# Reading a Helical Minibinder Against an HTH LuxR-Type Domain

The target is an HTH luxR-type domain-containing protein from Erysipelotrichales, and the binder is a 94-residue minibinder.

Target sequence: MLRMIHCGKTVKQENQEHRRVDLCVEKLSGREWDIIGAIAYGMSNREIAEKMIFTEGTIRNYLSIILEKLQLRDRTQLAIWYLQSGAKLQPTY

Starting binder sequence: QSERDLRAALKEIDKIVEAILFERKKYRKDPALFDKRVARAKAASDKALSSSEARARIRKKIDGFRVIFEQPLDEDRLDRLIDAIKLEFIAANQ

Co-folded model of the target and the binder:
Amino acid sequence: MLRMIHCGKTVKQENQEHRRVDLCVEKLSGREWDIIGAIAYGMSNREIAEKMIFTEGTIRNYLSIILEKLQLRDRTQLAIWYLQSGAKLQPTY
Amino acid sequence: QSERDLRAALKEIDKIVEAILFERKKYRKDPALFDKRVARAKAASDKALSSSEARARIRKKIDGFRVIFEQPLDEDRLDRLIDAIKLEFIAANQ
Repeated sequence: MLRMIHCGKTVKQENQEHRRVDLCVEKLSGREWDIIGAIAYGMSNREIAEKMIFTEGTIRNYLSIILEKLQLRDRTQLAIWYLQSGAKLQPTY
Repeated sequence: QSERDLRAALKEIDKIVEAILFERKKYRKDPALFDKRVARAKAASDKALSSSEARARIRKKIDGFRVIFEQPLDEDRLDRLIDAIKLEFIAANQ
């Protein structure tokens, strides 16, 4: 079953940019959510790699894909989005 | 088994994960490269493990990456397989 794959641009209102990103979260895997959380709480790529038993290069690749999926520009925007609103959208398992 | 062998095995597993997630076009053009990644991971895993039972379980799980690679990407299935392999190495390194 095809879902809406593209994150539409919406007319900007208060916090509208966070709501647009919120609609993109359906593309995120559980692993990607774990990496987002680690980034948002201040872990470096090396620390994430050590904790999750990946190479640092693999973590950089995940970050690039996460930013692309959410259409966020950088790590700082990702962390701010997660802490302000994204955490509430994370599936619990 | 040494820490060095374990790290080498985990690096080979990472290269398979990268092939599936981030380099799919490259490996689709040359499936023999993917086969080489699988074979290298198996060899590194054998070297990192002392138990024939652990080697057999991990080799079987590493073969599972081929199924995931050949199908439309299922990231949840991939994540579960990655986790299962890493748990085997953690248990073996206790």

Structures and outcomes alike are computed, not measured: each effect on binding is a judgement drawn from how a structure prediction model rated the modelled interface.

## Helices 1 and 4 over the target's loops

Report the expected binding outcome of the double mutation D14Y and E75I, on binder helices 1 and 4, relative to the incumbent, meaning the best design so far (here, the starting design).

Result: Likely much impaired relative to the incumbent, which stays unchanged. In the incumbent, binder Asp14 packs against target Phe54 and Thr55, and its side chain hydrogen-bonds to the backbone of Thr55 and to the side chains of Thr55 and Thr58. Binder Glu75 packs on Ser29 and forms a salt bridge with Lys69, though it also sits near the like-charged Glu32. The mutant gives no pose that can be trusted, so its new contacts cannot be read. A plausible reason is that two acidic side chains with polar partners are lost together; which loss matters more is unknown.

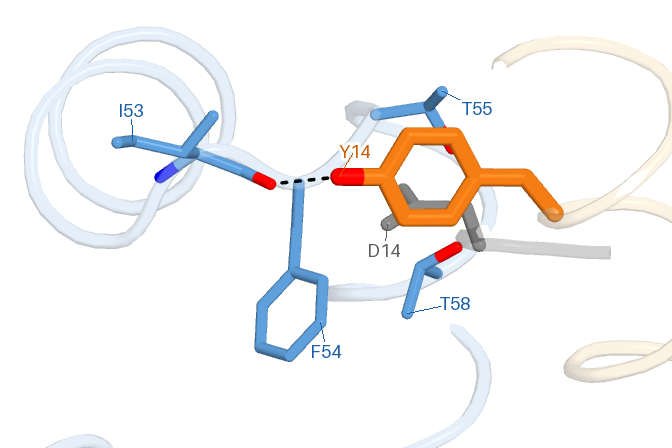
Close-up of D14Y, with the old side chain gray, the new one orange and target residues Ile53, Phe54, Thr55 and Thr58 blue. Throughout, dashed lines are the polar contacts of just the one model drawn; the description keeps to bonds found in a majority of the models.

Is A8E, on helix 1 of the binder, good or bad for binding, as predicted?

Result: Neither good nor bad; the prediction is about level, and the incumbent is kept. Binder Ala8 has no lasting contact with the target, and neither does the glutamate that replaces it. The likely reading is that a side chain which does not meet the target has little direct say in binding, even when it gains a charge.

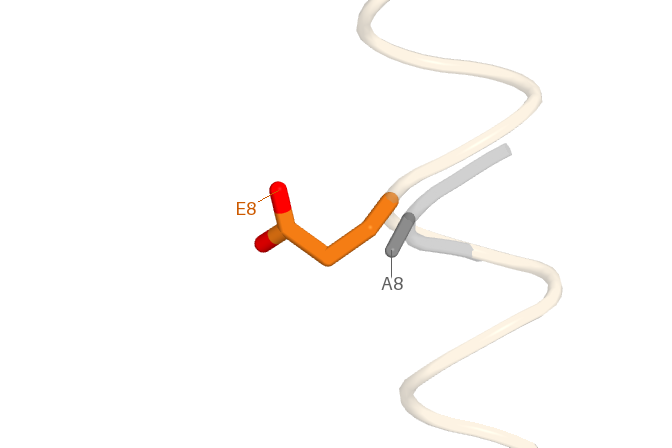
Close-up of A8E, where no target residue is close enough to be drawn.

How is the predicted favourability of binding affected by D76E, on helix 4 of the binder?

Result: It is essentially unaffected, and the incumbent carries on without the mutation. Binder Asp76 only grazes target Gly30, and Glu76 makes no lasting contact at all. The two side chains share a negative charge and differ by a little length, so the change is mild in chemistry as well as in place. With so little contact to lose, a level result is unsurprising.

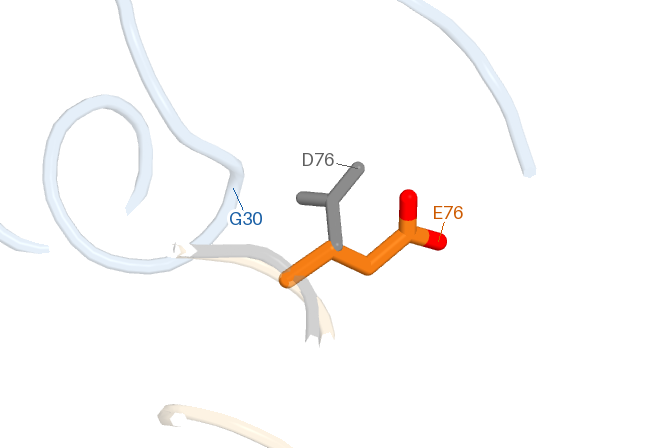
Close-up of D76E, with target residue Gly30 drawn.

## Arg31, the Met52–Ile53 backbone and Thr58

Is the D79V mutant, altered on helix 4, a predicted improvement over the incumbent?

Result: No, it's a large step backward by prediction, so Asp79 remains. This binder residue is closely engaged with target Arg31: it packs on it, forms a salt bridge with it, and hydrogen-bonds to it through both its own backbone and its side chain, the latter reaching the arginine's backbone. With valine, the model settles on no reliable pose. The probable reason is charge: valine is nonpolar and cannot pair with a positive arginine.

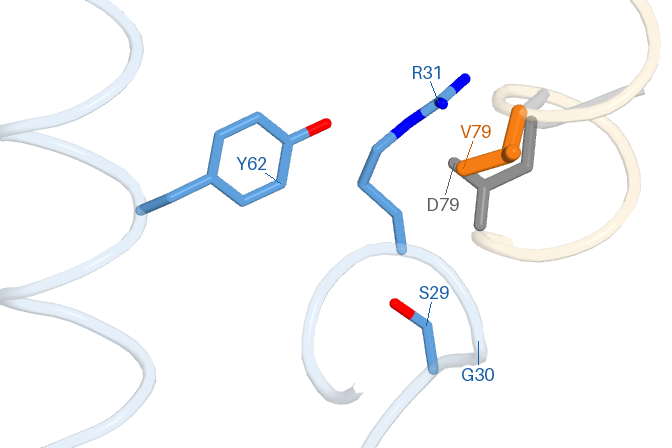
Close-up of D79V, the mutant laid onto the earlier design's pose, with target residues Ser29, Gly30, Arg31 and Tyr62 drawn.

Report the expected binding outcome of K86Y, on helix 4, relative to the incumbent.

Result: Likely much impaired relative to the incumbent, which keeps its lysine. The side chain of binder Lys86 hydrogen-bonds to the backbone of target Met52 and Ile53, and also packs on Ile53. The tyrosine mutant yields no dependable pose, so whether it keeps any of this cannot be said. Tyrosine is aromatic and lacks lysine's flexible, positively charged chain, which may be why it is a poor substitute.

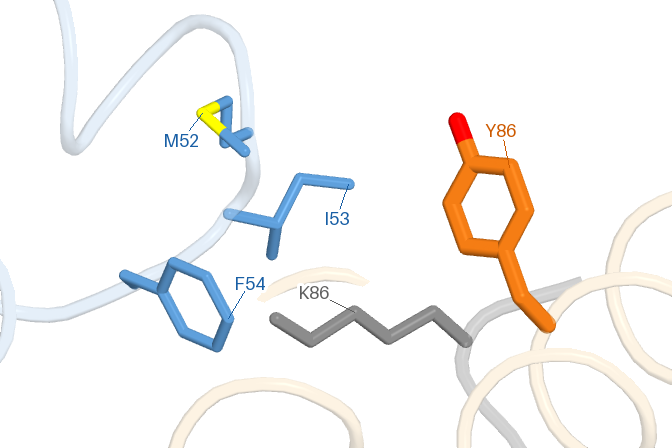
Close-up of K86Y, with target residues Met52, Ile53 and Phe54 drawn.

Is the pair of helix 1 mutations D14S and E18I good or bad for binding, as predicted?

Result: Bad, and by a large margin; neither mutation is carried forward. Binder Asp14 holds its contacts with Phe54, Thr55 and Thr58 in the incumbent, while binder Glu18 adds a hydrogen bond to Thr58. The mutant has no credible modelled pose. Serine is smaller than aspartate and uncharged, and isoleucine cannot hydrogen-bond through its side chain, so weaker polar contact with the threonines is a fair inference. The pair does not show how the blame divides.

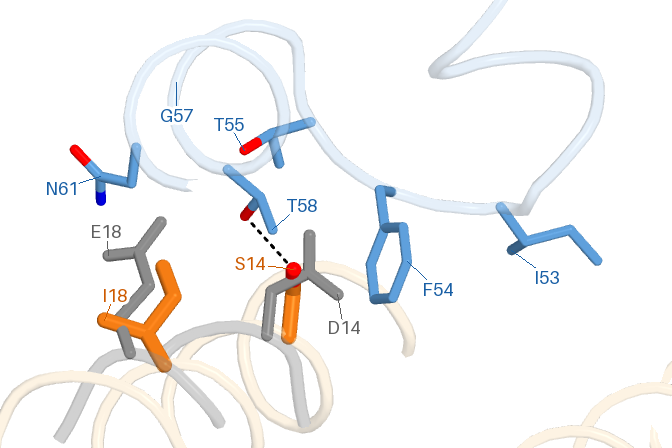
Close-up of D14S and E18I, with target residues Ile53, Phe54, Thr55, Gly57, Thr58 and Asn61 drawn.

How is the predicted favourability of binding affected by D83L, on helix 4?

Result: It goes down sharply, and the incumbent stands. Binder Asp83 has one recorded role at the interface, a salt bridge with target Arg31, the same arginine that Asp79 engages. The leucine mutant gives no pose worth interpreting. Leucine is nonpolar and carries no charge, so the loss of a partner for Arg31 is the likely cause. In this mutant Asp79 is still present, which suggests that one aspartate beside the arginine may not be enough.

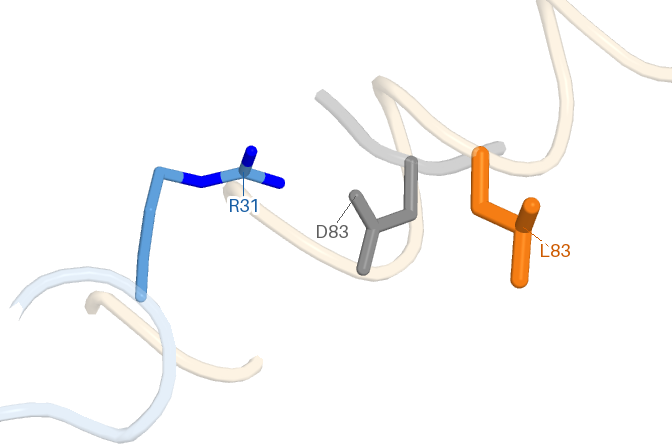
Close-up of D83L, with target residue Arg31 drawn.

Is the K86L mutant a predicted improvement over the incumbent?

Result: No, it's a large step backward by prediction, and Lys86 is retained. The contacts at stake are the side-chain hydrogen bonds to the backbone of target Met52 and Ile53, along with packing on Ile53. Leucine might be expected to suit a greasy neighbour such as Ile53, yet the model finds no confident arrangement. Since leucine can form no side-chain hydrogen bond, the polar part of lysine's role is probably the part that is missed.

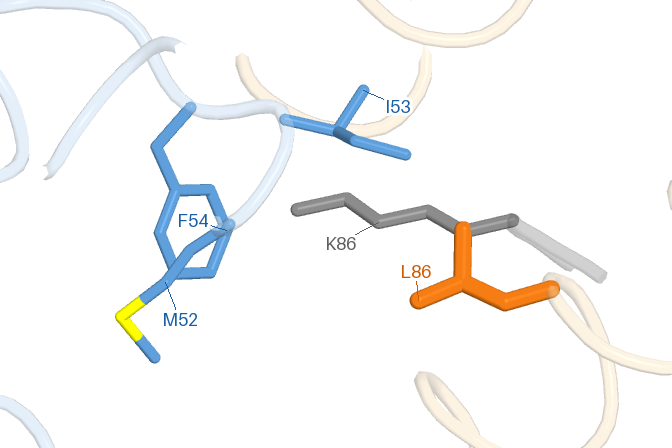
Close-up of K86L, with target residues Met52, Ile53 and Phe54 drawn.

## From Tyr62 to Ile53

Report the expected binding outcome of L21Y, on helix 1, relative to the incumbent.

Result: Likely comparable to the incumbent, so the leucine is kept. Binder Leu21 packs on target Tyr62. Tyr21 keeps that packing and adds hydrogen bonds to Glu32 and Lys69. On paper this looks like a gain, but the prediction does not reward it, and the contacts do not say why. The safe lesson is that both a nonpolar and an aromatic side chain are tolerated beside Tyr62, and that extra hydrogen bonds need not bring stronger predicted binding.

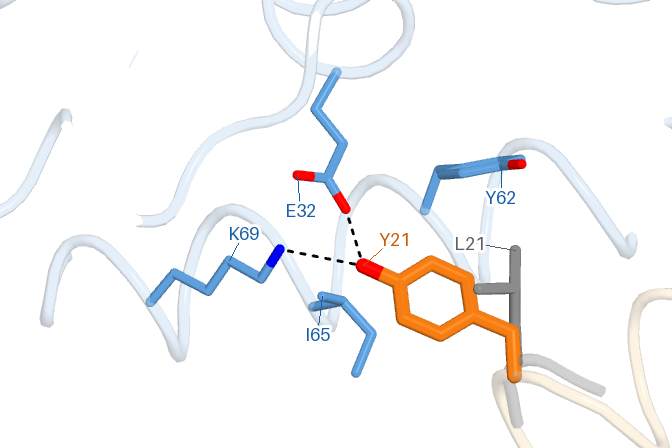
Close-up of L21Y, with target residues Glu32, Tyr62, Ile65 and Lys69 drawn.

Is the double mutation L10Y and D83S, on helices 1 and 4, good or bad for binding, as predicted?

Result: Bad, with a large predicted loss; the incumbent is unchanged. Binder Leu10 packs on target Ile53, and binder Asp83 forms its salt bridge with Arg31. No trustworthy pose emerges for the mutant. Serine is polar but uncharged, so it cannot replace that salt bridge, a reading that agrees with D83L. What L10Y contributes cannot be separated here.

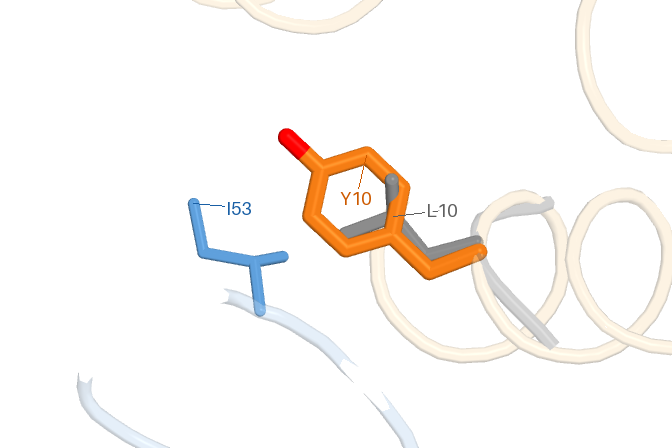
Close-up of L10Y, the mutant laid onto the earlier design's pose, with target residue Ile53 drawn.

How is the predicted favourability of binding affected by K86T, on helix 4?

Result: It goes down by a large amount, and the incumbent keeps Lys86. The same contacts are in play: hydrogen bonds to the backbone of target Met52 and Ile53, and packing on Ile53. Threonine can hydrogen-bond, but it is much shorter than lysine and uncharged, and the model again offers no reliable pose. Tyrosine, leucine and threonine differ widely in size and polarity; what they share is the absence of lysine's long, charged chain, which is the likeliest common reason.

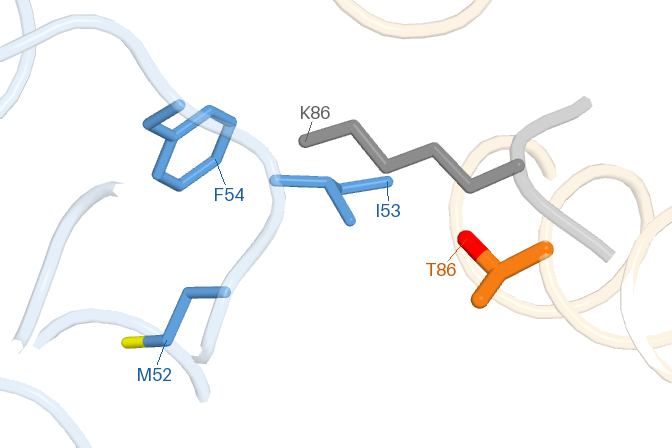
Close-up of K86T, with target residues Met52, Ile53 and Phe54 drawn.

Is the I90Y mutant, altered on helix 4, a predicted improvement over the incumbent?

Result: No, it's a plain step backward by prediction, though not as severe as the losses at Lys86. Ile90 therefore stays. This binder residue packs on target Ile53, one nonpolar side chain against another. Tyr90 makes no steady contact with the target. The lost packing is a reasonable explanation: the larger, more polar tyrosine apparently does not settle against Ile53 as isoleucine does.

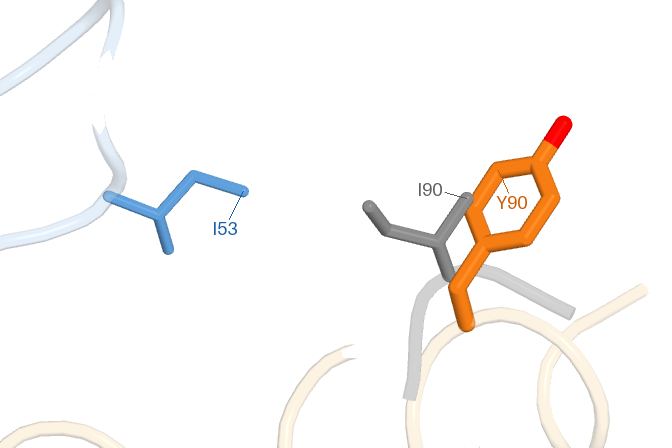
Close-up of I90Y, with target residue Ile53 drawn.

## Thr58, Ser29 and Arg31

Report the expected binding outcome of E18N, on helix 1, relative to the incumbent.

Result: Likely improved relative to the incumbent, so E18N is carried forward and the mutant becomes the new incumbent. Binder Glu18 hydrogen-bonds to target Thr58. Asn18 keeps that bond and adds one to Asn61. Asparagine is shorter than glutamate and neutral but still polar, which may suit two uncharged polar partners better than a full negative charge does.

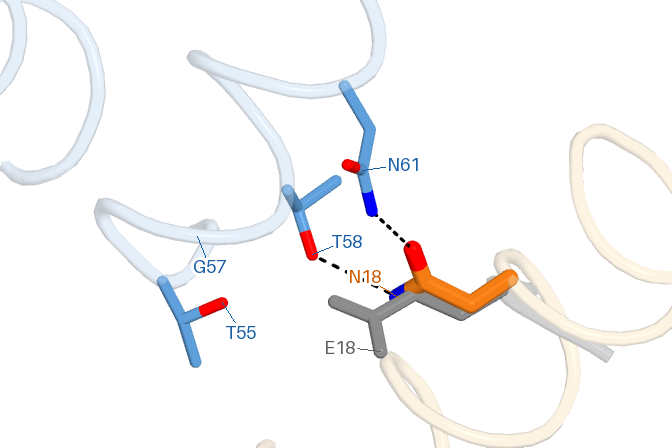
Close-up of E18N, with target residues Thr55, Gly57, Thr58 and Asn61 drawn.

Is the double mutation D5Y and E75H, on helices 1 and 4, good or bad for binding, as predicted?

Result: Good; both mutations join E18N in the incumbent. Binder residue 5 has no lasting target contact before or after the change. At position 75, glutamate packs on target Ser29 and pairs with Lys69, but lies near the like-charged Glu32. His75 keeps the Ser29 packing and gives up both charge relationships. Relief from the repulsion may outweigh the lost salt bridge, but since the mutations came together, the gain cannot be assigned to either.

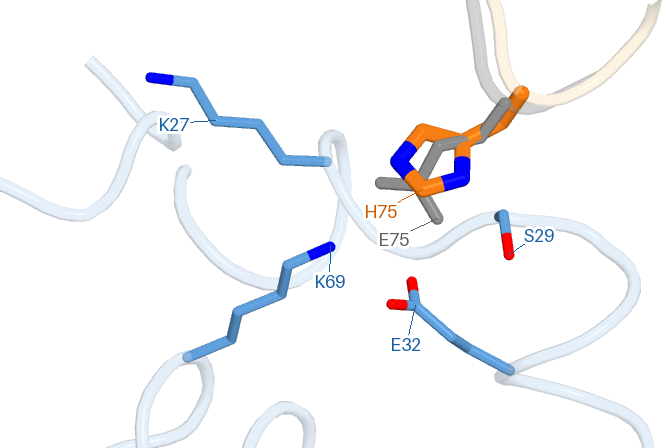
Close-up of E75H, with target residues Lys27, Ser29, Glu32 and Lys69 drawn.

How is the predicted favourability of binding affected by the double mutation L10Y and D79E, on helices 1 and 4?

Result: It goes down sharply, and the incumbent is kept. Binder Leu10 packs on target Ile53; Tyr10 makes no steady contact. Binder Asp79 packs on Arg31 and forms a salt bridge with it. Glu79 still packs there and hydrogen-bonds to Ser29 and to the backbone of Arg31, but the salt bridge is no longer seen. Lost packing at Ile53 and lost charge pairing at Arg31 may both contribute, in proportions this mutant cannot reveal.

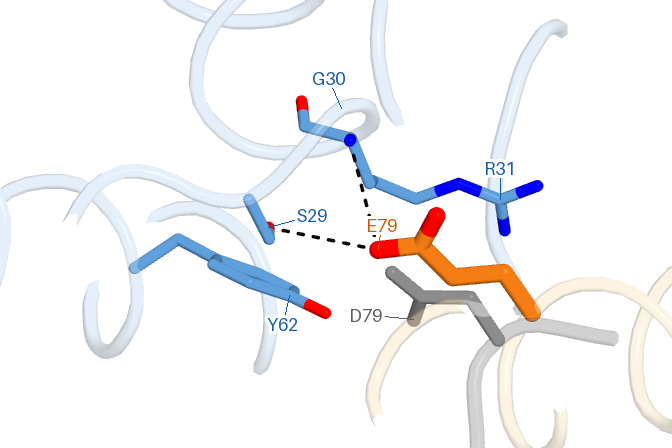
Close-up of D79E, with target residues Ser29, Gly30, Arg31 and Tyr62 drawn.

## Helix 2, and back to Ser29, Asn61 and Arg31

Is the A39E mutant, altered on helix 2, a predicted improvement over the incumbent?

Result: Yes, an improvement by prediction, and A39E is carried forward with E18N, D5Y and E75H. Neither Ala39 nor Glu39 has a steady contact with the target, so the interface does not explain the gain. The mutation swaps a small nonpolar side chain for a charged one away from the target. Any benefit is presumably indirect, and nothing in the contacts shows how it arises.

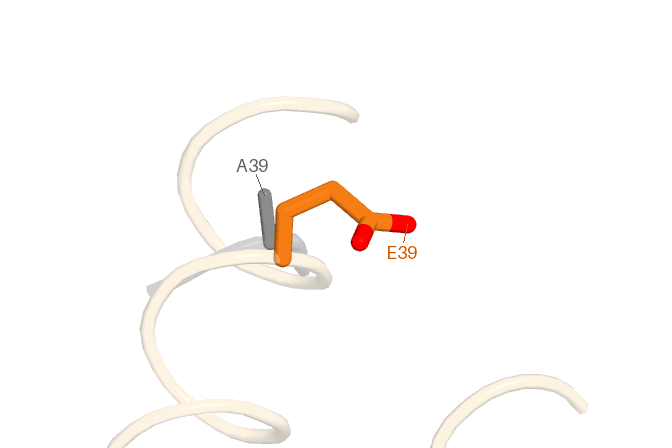
Close-up of A39E, where no target residue is close enough to be drawn.

Report the expected binding outcome of H75Y, on helix 4, relative to the incumbent.

Result: Likely impaired relative to the incumbent, plainly but not drastically, so His75 stays. Binder His75 packs on target Ser29. Tyr75 keeps that packing and gains a hydrogen bond to Lys69, yet the prediction worsens. The contacts do not account for this. Tyrosine, like histidine, avoids glutamate's negative charge near Glu32, so relief from repulsion cannot be all that matters at this position.

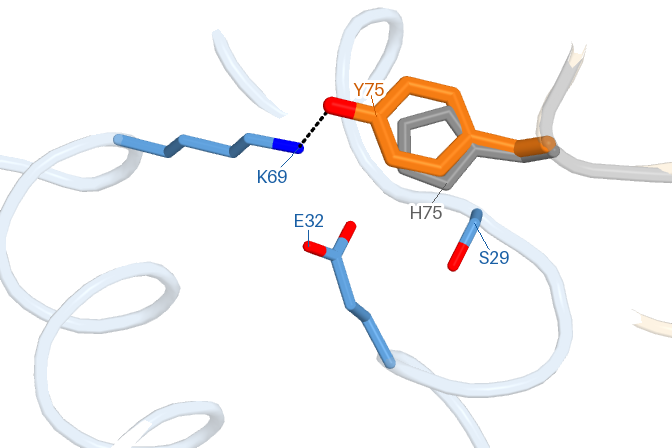
Close-up of H75Y, with target residues Ser29, Glu32 and Lys69 drawn.

Is F22W, on helix 1, good or bad for binding, as predicted?

Result: Bad, and by a large margin; the incumbent keeps its phenylalanine. Binder Phe22 packs on target Asn61, Tyr62 and Ile65. Trp22 keeps all three neighbours and adds Thr58, so a count of partners would point the wrong way. Both side chains are aromatic, and the clearest difference is size. The bulkier tryptophan may fit this site poorly, though the contacts alone do not prove it.

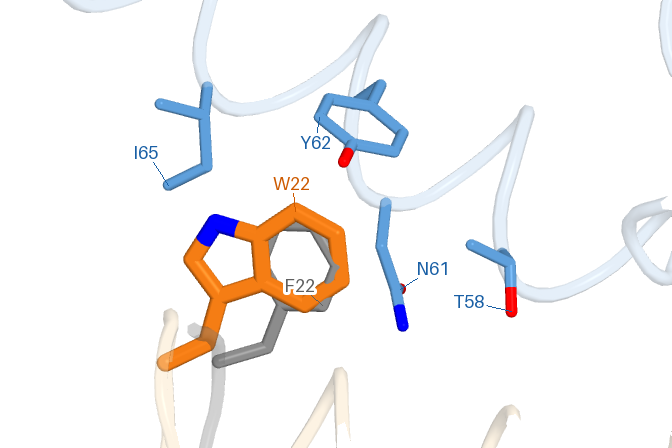
Close-up of F22W, with target residues Thr58, Asn61, Tyr62 and Ile65 drawn.

How is the predicted favourability of binding affected by the double mutation N18Y and D79Y, on helices 1 and 4?

Result: It goes down by a large amount, and neither mutation is kept. Binder Asn18 hydrogen-bonds to target Thr58 and Asn61, while binder Asp79 packs on Arg31 and pairs with its charge. The mutant has no pose the model supports with confidence. Tyrosine is far bulkier than asparagine and lacks aspartate's negative charge, so either change could plausibly do harm; the pair leaves their shares unresolved.

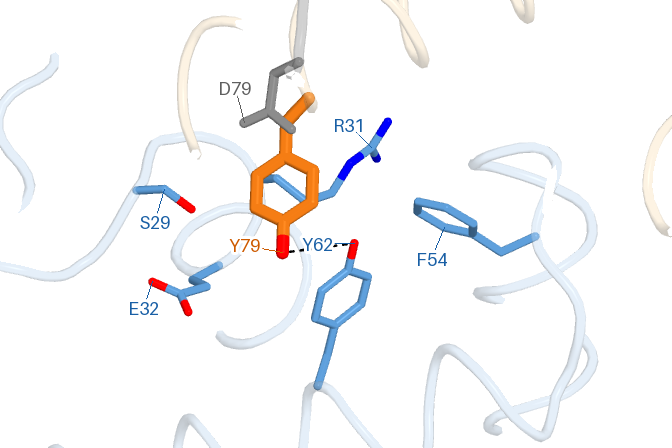
Close-up of D79Y, with target residues Ser29, Arg31, Glu32, Phe54 and Tyr62 drawn.

## What this target wants from a binder

The overall best design is the incumbent carrying D5Y, E18N, A39E and E75H, and its predicted binding is far better than that of the starting design.

Final binder sequence: QSERYLRAALKEIDKIVNAILFERKKYRKDPALFDKRVERAKAASDKALSSSEARARIRKKIDGFRVIFEQPLDHDRLDRLIDAIKLEFIAANQ

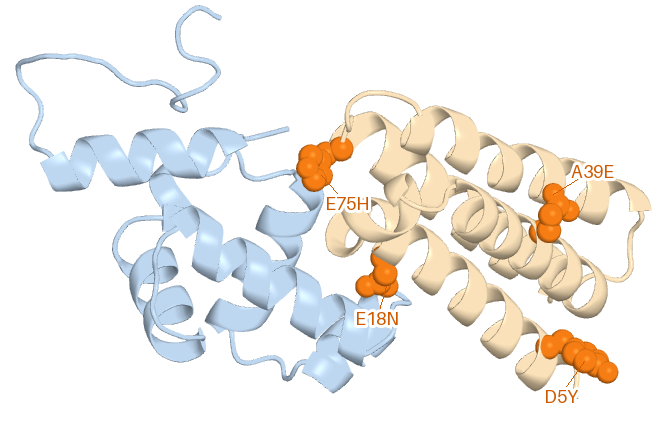
The whole final complex, with the target pale blue, the binder pale orange, and the side chains that differ from the start shown as orange spheres.

The predictions favor negative charge facing target Arg31. Aspartate at binder positions 79 and 83 supplies it, and D79V and D83L each bring a large predicted loss alone. Even glutamate at 79 is doubtful, though it was tried only alongside L10Y.

Facing the Met52–Ile53 backbone, they favor lysine at position 86; tyrosine, leucine and threonine all fail badly there. Around Ile53 itself, nonpolar side chains look best. Tyrosine at position 90 is predicted to weaken binding, and Leu10 is worth keeping, although L10Y was never tested by itself. Ile82, which packs on Phe54, was never varied.

Near Thr55 and Thr58, keep Asp14, with the caution that its replacements always came with a second mutation. At position 18, a compact, neutral, polar asparagine is favored, reaching Thr58 and Asn61. Phenylalanine suits position 22 against Asn61, Tyr62 and Ile65, and tryptophan should be avoided. Position 21 is more forgiving: leucine and tyrosine are predicted to do equally well against Tyr62.

Beside Ser29, histidine at position 75 is preferred to tyrosine; its advantage over glutamate is likely but not isolated, because D5Y arrived with it. Away from the interface, A39E helps for reasons the contacts do not show, while A8E changes little. Above all, the predictions advise against judging a mutation by the number of contacts it gains: L21Y, H75Y and F22W all add partners, and none is predicted to bind better.